The target is a DUF7294 domain-containing protein, possibly just one domain of it.

Target sequence: MGATQRTMTDALSHIFVNFSKRKVTLVDDEGYEKDVHWQFNSIGAEGFSETISQIQEIVDNDLITYCFAVK

Starting nanobody (VHH), numbered sequentially along the chain: QVQLVESGGGLVQPGGSLRLSCAASGFTFYYLYVGWYRQAPGKQRELVARFNPFGKEKYADSVKGRFTISGDNAKNTVYLQMNSLKPEDTAVYYCNAKVIGDDGSVGPKNYWGQGTQVTVSS

Here is the predicted structure of the unmutated complex.
Amino acid sequence: MGATQRTMTDALSHIFVNFSKRKVTLVDDEGYEKDVHWQFNSIGAEGFSETISQIQEIVDNDLITYCFAVK
Amino acid sequence: QVQLVESGGGLVQPGGSLRLSCAASGFTFYYLYVGWYRQAPGKQRELVARFNPFGKEKYADSVKGRFTISGDNAKNTVYLQMNSLKPEDTAVYYCNAKVIGDDGSVGPKNYWGQGTQVTVSS
């Protein structure tokens, strides 16, 4: 994974949560996107759920979009 | 692997200033938060200052107006400027990042540095 690095102080502009793909997409204020996927097993379900809960603690719901799209 | 290394601690008189640095190294990541905690002997580790993913700063009430968190993207480094230091600020200061961007095996990872000692004594 030699992707372009984002620094510790970069701001995220939006977060997409896709329940169908167990995926979170982070979008920064320059439009760069990062996808994070969780496995389709019990460990992945727990990790996905935990991540969503932690995001909801620190991010206004206006900045989170929940998706069920396959693509 | 992500590593966080703190520096800039030391001995300072009350009213003095110190600047802590936290250099991040490792692979590409995004954070849910990054910042500073501190722990005095026999006490629980407490939040001092952190960024959230949108760049908003949060400070403990005890340090508001005296401490400032900042970052330098070019150096992949987070700073804590500590002004008007008091004896009660004496603690080990830890850099902390909760990181998302792992390839999906588990939830967010919590990374801690080894700490840097700050001592404020008259």

None of these binders has been made or assayed, so every structure and binding effect is a prediction.

The first round makes Tyr30→Gln in CDR1 of the starting nanobody, the initial reference. That design has no reliably modelled position on the target, so Tyr30 has no known partners. The variant's predicted affinity decreases. It cannot be placed either, so contacts offer no explanation.

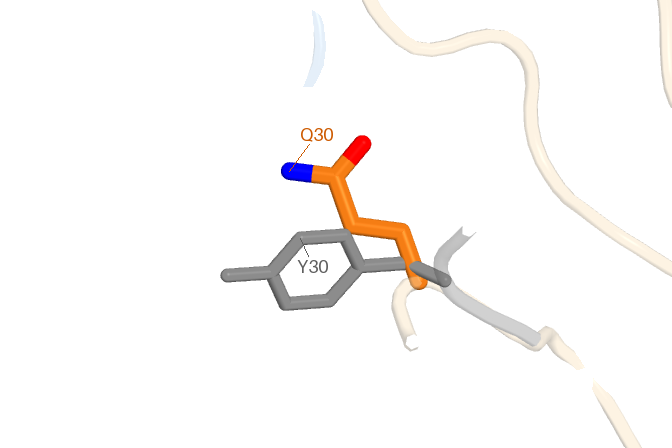
Tyr30→Gln, with the old side chain gray and the new one orange; target residues, blue in the close-ups, are too distant to appear here. Only one of the repeated predictions is pictured each time, with dashes for its possible hydrogen bonds; the description keeps to bonds found in a majority of the models.

Leu32→Phe/Phe54→Leu swaps an aliphatic and an aromatic side chain between CDR1 and CDR2, neither with established contacts. Engineered into the reference, the pair is predicted to loosen binding. The pose stays uncertain, and the two effects cannot be separated.

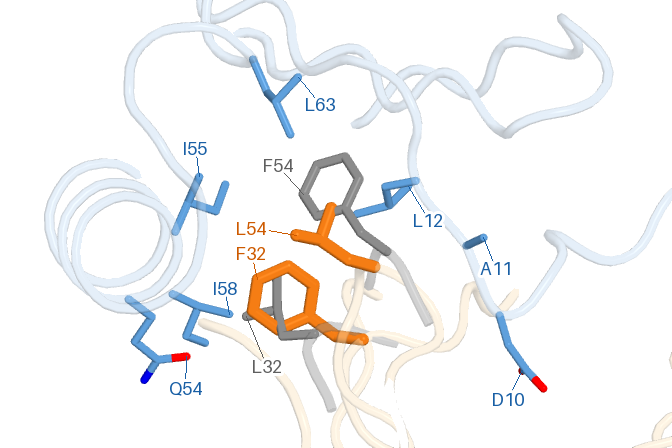
Leu32→Phe/Phe54→Leu, with target residues including Leu12, Gln54, Ile58 and Leu63.

Pro108→Arg replaces a rigid CDR3 residue, its partners also unknown, with a long cationic one. When it is introduced, predicted binding declines. No dependable pose emerges, though losing proline may make the loop floppier.

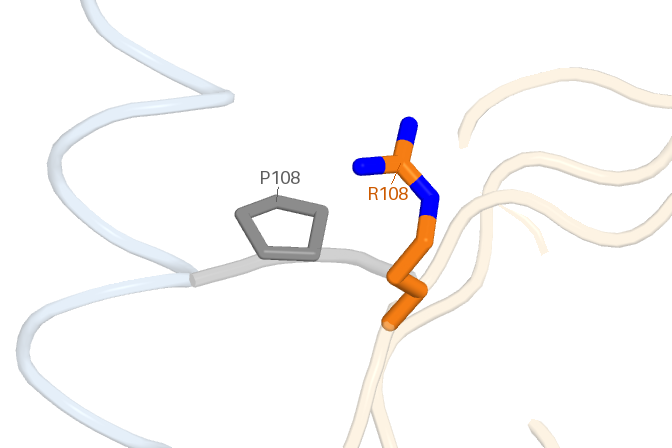
Pro108→Arg, with no target residue near enough to draw.

Next, Asp102→Phe is examined, trading a CDR3 charge with no assignable contacts for an aromatic ring. Computed binding is diminished by it. The binder remains unplaced and the cause is unclear.

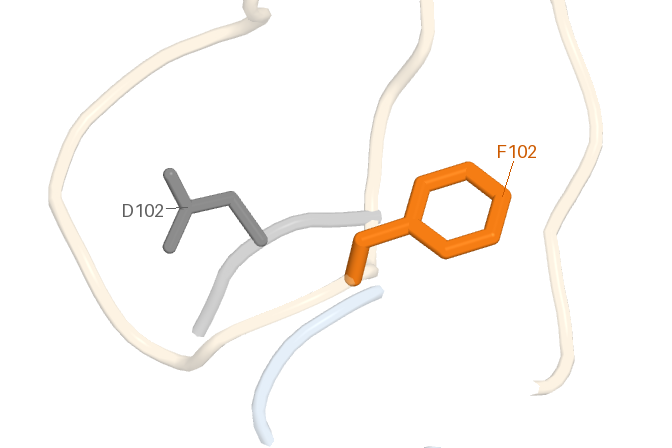
Asp102→Phe, with no target residue in range.

Ile100→Glu puts a charge at a hydrophobic CDR3 position, again without known partners. The mutant should bind less avidly than the reference. Its placement is too uncertain to show why.

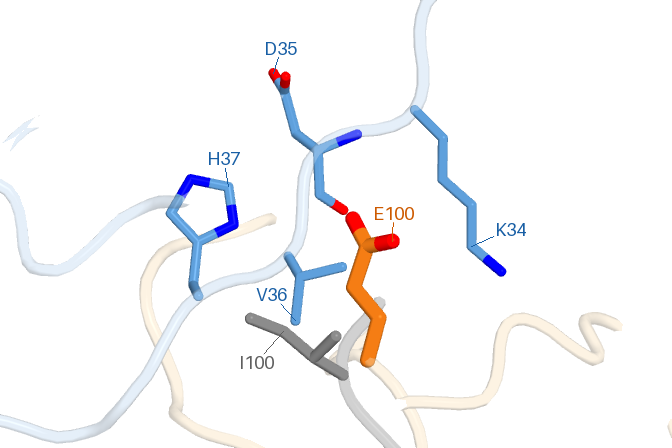
Ile100→Glu beside target residues Lys34 to His37.

Val106→Gly removes a branched side chain from CDR3 of the still unplaced binder. Predicted affinity increases, and this variant becomes the reference. The nanobody now has a credible pose, in which Gly106 makes a backbone hydrogen bond to target Trp38. Glycine probably lets the loop approach more closely or adopt a shape that valine disfavors.

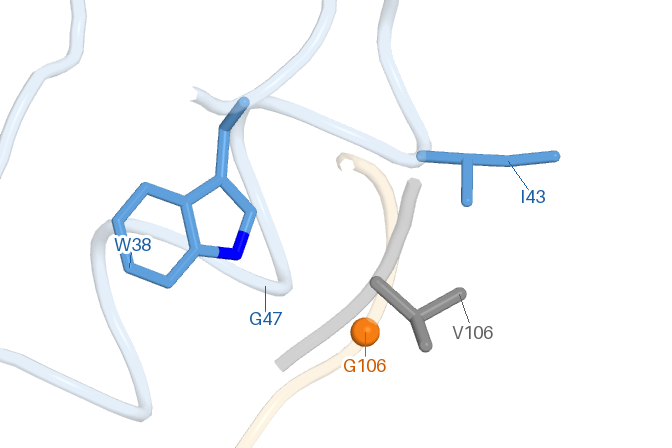
Val106→Gly with target Trp38, Ile43 and Gly47.

Gly101→Pro/Asp102→Glu alters adjacent CDR3 residues. Both graze Val36 on a target strand, and Gly101 also brushes target Trp38. Together the mutations tighten modelled binding, and both are carried forward. Each new residue only skims Val36. Elsewhere, binder Lys98 comes to rest against target Gln54, while binder Gly104 loses a backbone hydrogen bond with target Gln39. Proline may stiffen the loop in a useful shape, but neither mutation can be credited alone.

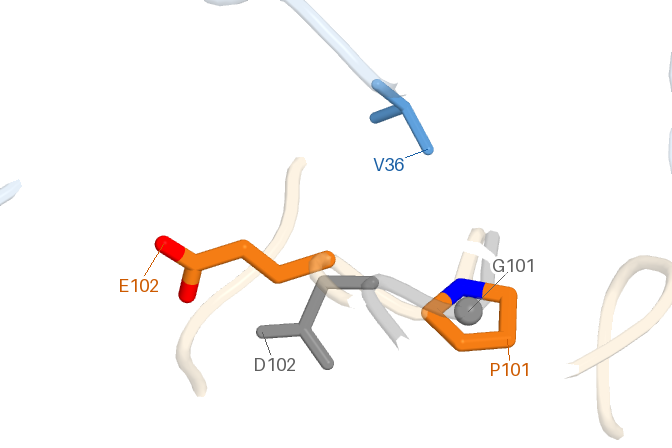
Gly101→Pro/Asp102→Glu next to target Val36.

Tyr30→Phe removes the hydroxyl from a ring that now leans on target Leu26. With this change, predicted binding declines. Phe30 keeps Leu26 and reaches target Lys34, Asp35 and Val36, while binder Phe51, Asn73 and Val78 pick up target Thr9, Thr7 and Met8, respectively. These added contacts do not explain the decline, and they show that a longer contact list need not mean a better design.

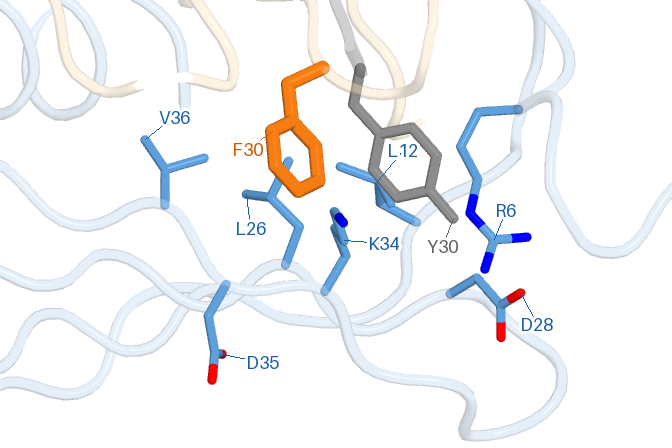
Tyr30→Phe among target residues including Leu26, Lys34, Asp35 and Val36.

Ser105→Gly is examined at a CDR3 position in slight contact with target Ile43. Predicted binding is essentially unaffected, and the reference keeps serine. Gly105 lightly touches target Trp38, Ile43, Gly44 and Gly47. The hydrogen bond to Trp38 passes from binder Gly106 to Gly104, binder Lys98 leaves target Gln54, and binder Val78 meets target Met8. The gains and losses may simply cancel.

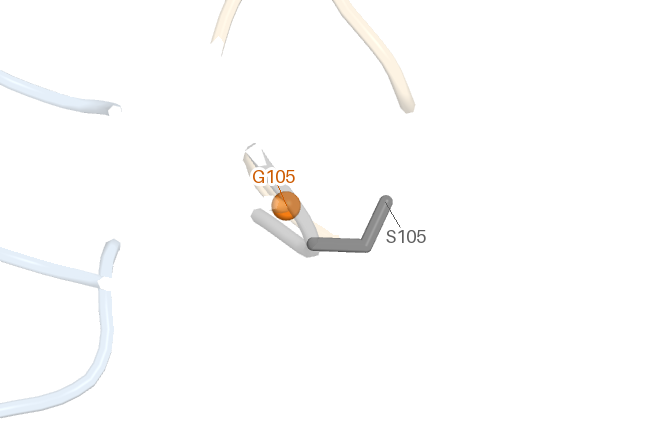
Ser105→Gly, with no target residue close enough to show.

Thr28→Trp puts a bulky ring in CDR1, where threonine only brushes target Lys34. The mutant should bind far more avidly, and it becomes the reference. Yet Trp28 has no persistent contact with the target, so direct packing does not account for the gain. It may act indirectly, by shaping the loop that presents binder Phe29 and Tyr30.

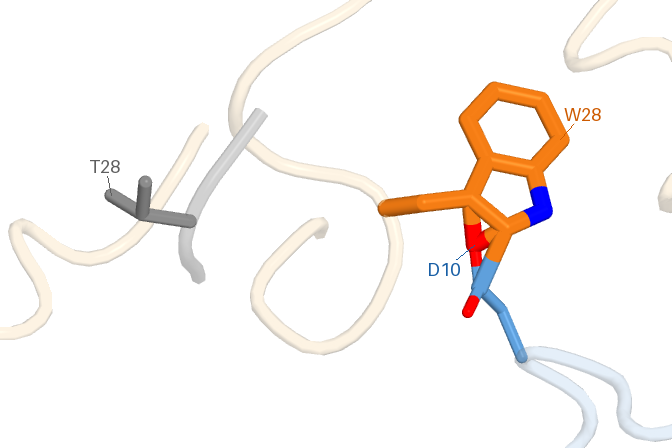
Thr28→Trp near target Asp10.

Tyr33→Lys replaces a CDR1 ring that lies against Ile58 on a target helix. The variant's predicted affinity decreases. Lys33 still reaches Ile58, and binder Tyr31 gains target Met8. A flexible, charged chain is probably a poorer cover for isoleucine than a flat ring.

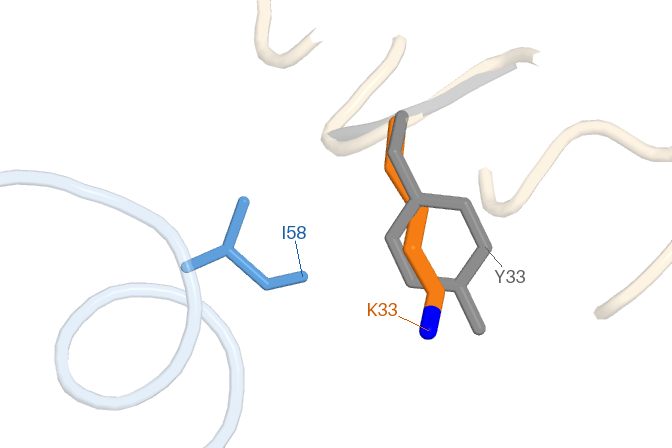
Tyr33→Lys against target Ile58.

Tyr30→Arg/Phe54→Leu changes two aromatic residues. In the current reference, Tyr30 rests on target Leu26, Lys34 and Val36, while Phe54 in CDR2 nestles among target Leu12, Ser13, His14, Ile15, Val59 and Leu63. The pair greatly loosens predicted binding. Arg30 retains only Leu26, Leu54 holds only Val59 and Leu63, and binder Pro53 loses its backbone hydrogen bond with target Leu12. New contacts from binder Asn52, Ile100 and Glu102 do not compensate. Leucine may be too small for its pocket, and arginine may suit a nonpolar patch beside a lysine poorly, but their shares are unknown.

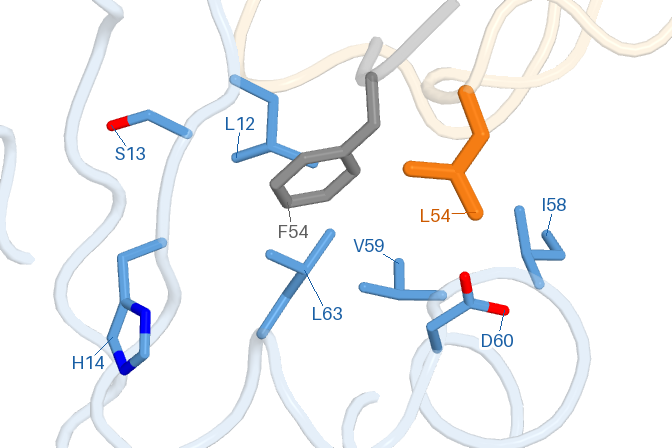
Phe54→Leu with target residues including Leu12, Ser13, His14, Val59 and Leu63.

Phe29→Tyr/Asp103→Pro involves both CDR1 and CDR3. Phe29 sits against target Leu12, Leu26, Asp28 and Lys34, whereas Asp103 just grazes target His37. When both mutations are introduced, computed binding declines sharply. The pose moves, Tyr29 keeps only Lys34, and Pro103 skims target Val36 and His37. Binder Tyr30 loses target Val36, while binder Ala24, Tyr31 and Val34 meet target Met8. The added hydroxyl may not fit where Phe29 sat, or proline may distort CDR3.

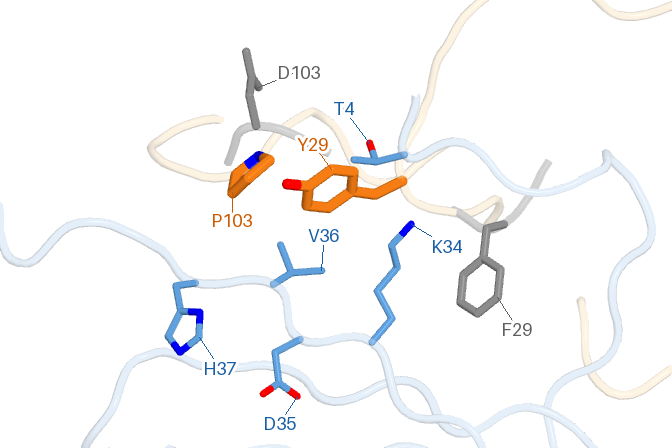
Phe29→Tyr/Asp103→Pro with target Thr4 and Lys34 to His37.

Ile100→Met/Gly104→Pro is examined in CDR3. Ile100 lies between target Val36 and Trp38 on a strand and Thr51 on a helix, and Gly104 lightly touches target Val36, His37 and Trp38. Predicted binding is greatly diminished. In a shifted pose, Met100 leaves Trp38 and reaches target Val24 and Leu26, while Pro104 presses on Trp38. Binder Phe29 loses target Leu12 and Asp28, and binder Tyr30 trades Val36 for Leu12. Either the longer side chain or the restricted backbone could be pushing the binder out of position.

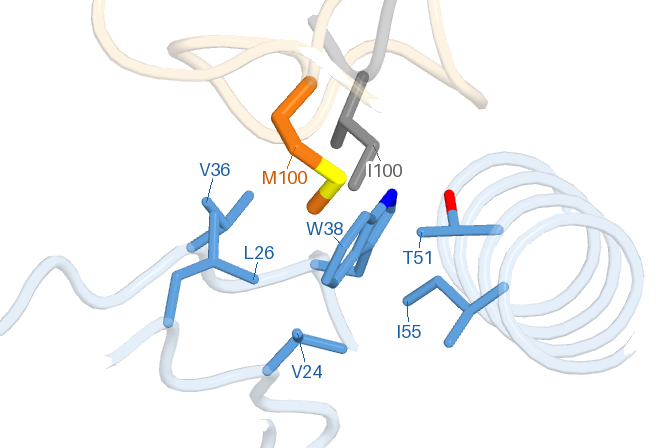
Ile100→Met with target residues including Val24, Leu26, Val36, Trp38 and Thr51.

Phe29→Leu, made alone, replaces the ring that contacts target Leu12, Leu26, Asp28 and Lys34. The mutant should bind less avidly than the reference. The binder shifts, leaving Leu29 with only a glancing contact to target Arg6, while binder Tyr31 and Val34 meet target Met8 and binder Asn73 hydrogen bonds to target Thr7. Hydrophobicity alone seems insufficient here, and the size and shape of the phenyl ring probably matter.

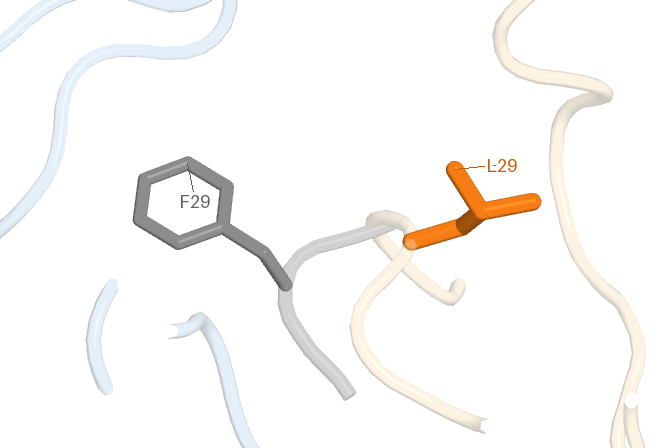
Phe29→Leu, with no target residue near enough to draw.

Phe29→Gln/Ile100→Lys makes two hydrophobic positions polar: the ring on target Leu12 and Leu26, and the branched chain on target Val36, Trp38 and Thr51. Predicted affinity decreases steeply. The variant can no longer be placed reliably. Burying an amide and a charge on these largely nonpolar surfaces is probably costly, though the round does not separate the two.

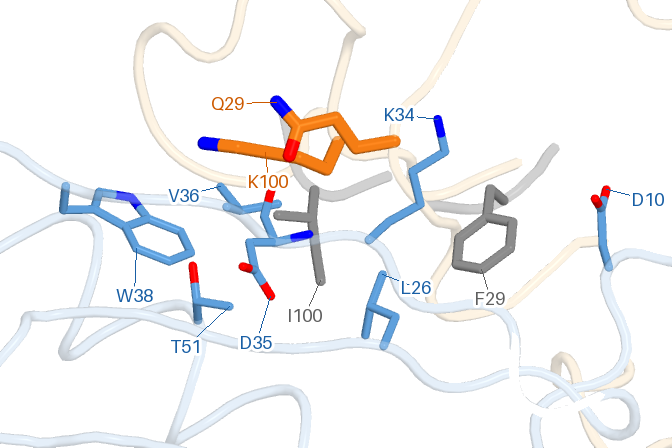
Phe29→Gln/Ile100→Lys laid onto the reference pose, with target residues including Leu26, Lys34, Val36, Trp38 and Thr51.

Gly107→Ser adds a small side chain where CDR3 skims Gly47, Glu50 and Thr51 on a target helix. The mutation loosens modelled binding. Ser107 settles against Glu50, and no other contact changes stand out. The loop may need glycine's flexibility or small size to lie close to the helix.

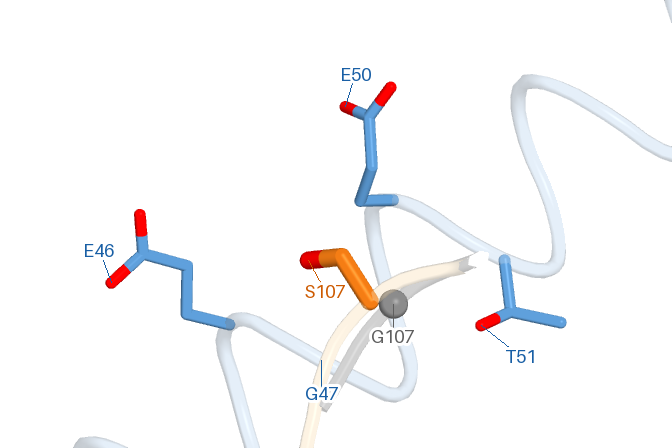
Gly107→Ser beside target Glu46, Gly47, Glu50 and Thr51.

Asp103→Ala removes a CDR3 carboxylate that is only in passing contact with target His37. When it is introduced, predicted binding declines sharply. Ala103 grazes target Val36 and His37, but the pose shifts and binder Phe29 loses target Leu12 and Asp28. Binder Tyr31 gains a hydrogen bond to the backbone of target Asp10, and binder Ile100 reaches target Leu26. The slight contact of Asp103 does not explain so large an effect. It may support the loop's shape, which would also fit the loss seen in the proline-containing pair.

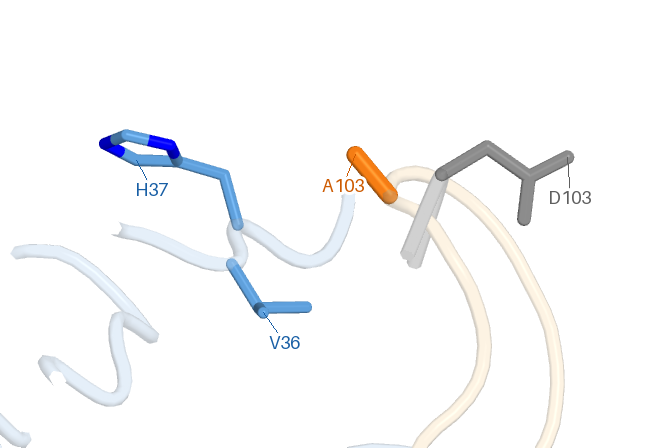
Asp103→Ala next to target Val36 and His37.

The best design overall is the reference carrying Thr28→Trp/Gly101→Pro/Asp102→Glu/Val106→Gly. It is predicted to bind far better than the starting nanobody, and its interface is modelled with confidence.

Final sequence: QVQLVESGGGLVQPGGSLRLSCAASGFWFYYLYVGWYRQAPGKQRELVARFNPFGKEKYADSVKGRFTISGDNAKNTVYLQMNSLKPEDTAVYYCNAKVIPEDGSGGPKNYWGQGTQVTVSS

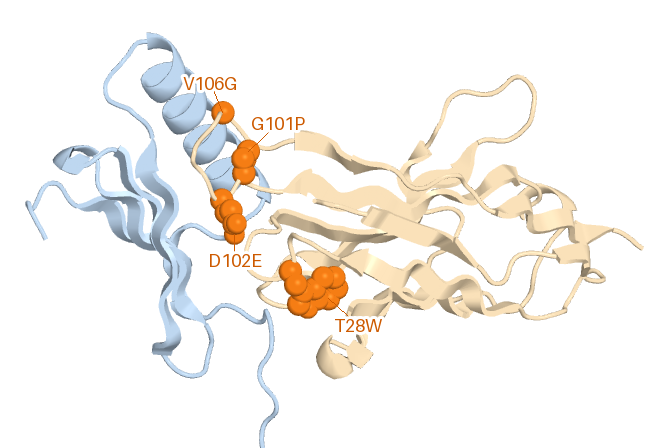
The final complex, with the target pale blue, the binder pale orange and the mutated side chains as orange spheres.

Against this target, the predictions favor well-fitted nonpolar side chains from all three binder loops. In CDR1, they favor phenylalanine at 29 against target Leu12 and Leu26, tyrosine at 30 over target Leu26, Lys34 and Val36, and a ring at 33 that joins binder Leu32 on target Ile58. In CDR2, Phe54 fills the site between target Leu12 to Ile15, Val59 and Leu63. In CDR3, Ile100 covers target Val36, Trp38 and Thr51, and Pro108 lies along the helix at target Glu50, Thr51 and Gln54. The support for keeping Leu32, Phe54, Ile100 and Pro108 comes from these contacts and from paired mutations or unplaced designs, so it is less direct.

Polar contacts complete the modelled interface. Binder Pro53 and Gly106 make backbone hydrogen bonds to target Leu12 and Trp38, respectively. Binder Asn52 bonds to the backbone of target Ile58, binder Lys98 bonds to target Gln54, and binder Lys56 forms a salt bridge with target Asp60, although none of these side chains is tested by mutation.

The predictions also favor residues that probably shape the loops: Trp28, the Pro101/Glu102 pair, Asp103, and glycine at 106 and 107, with either serine or glycine at 105. They disfavor shrinking the aromatic side chains, putting charges on the nonpolar patches, and treating a residue as dispensable because it makes little contact. New contacts around target Met8 appear only in variants predicted to bind no better, so they are not a sign of progress.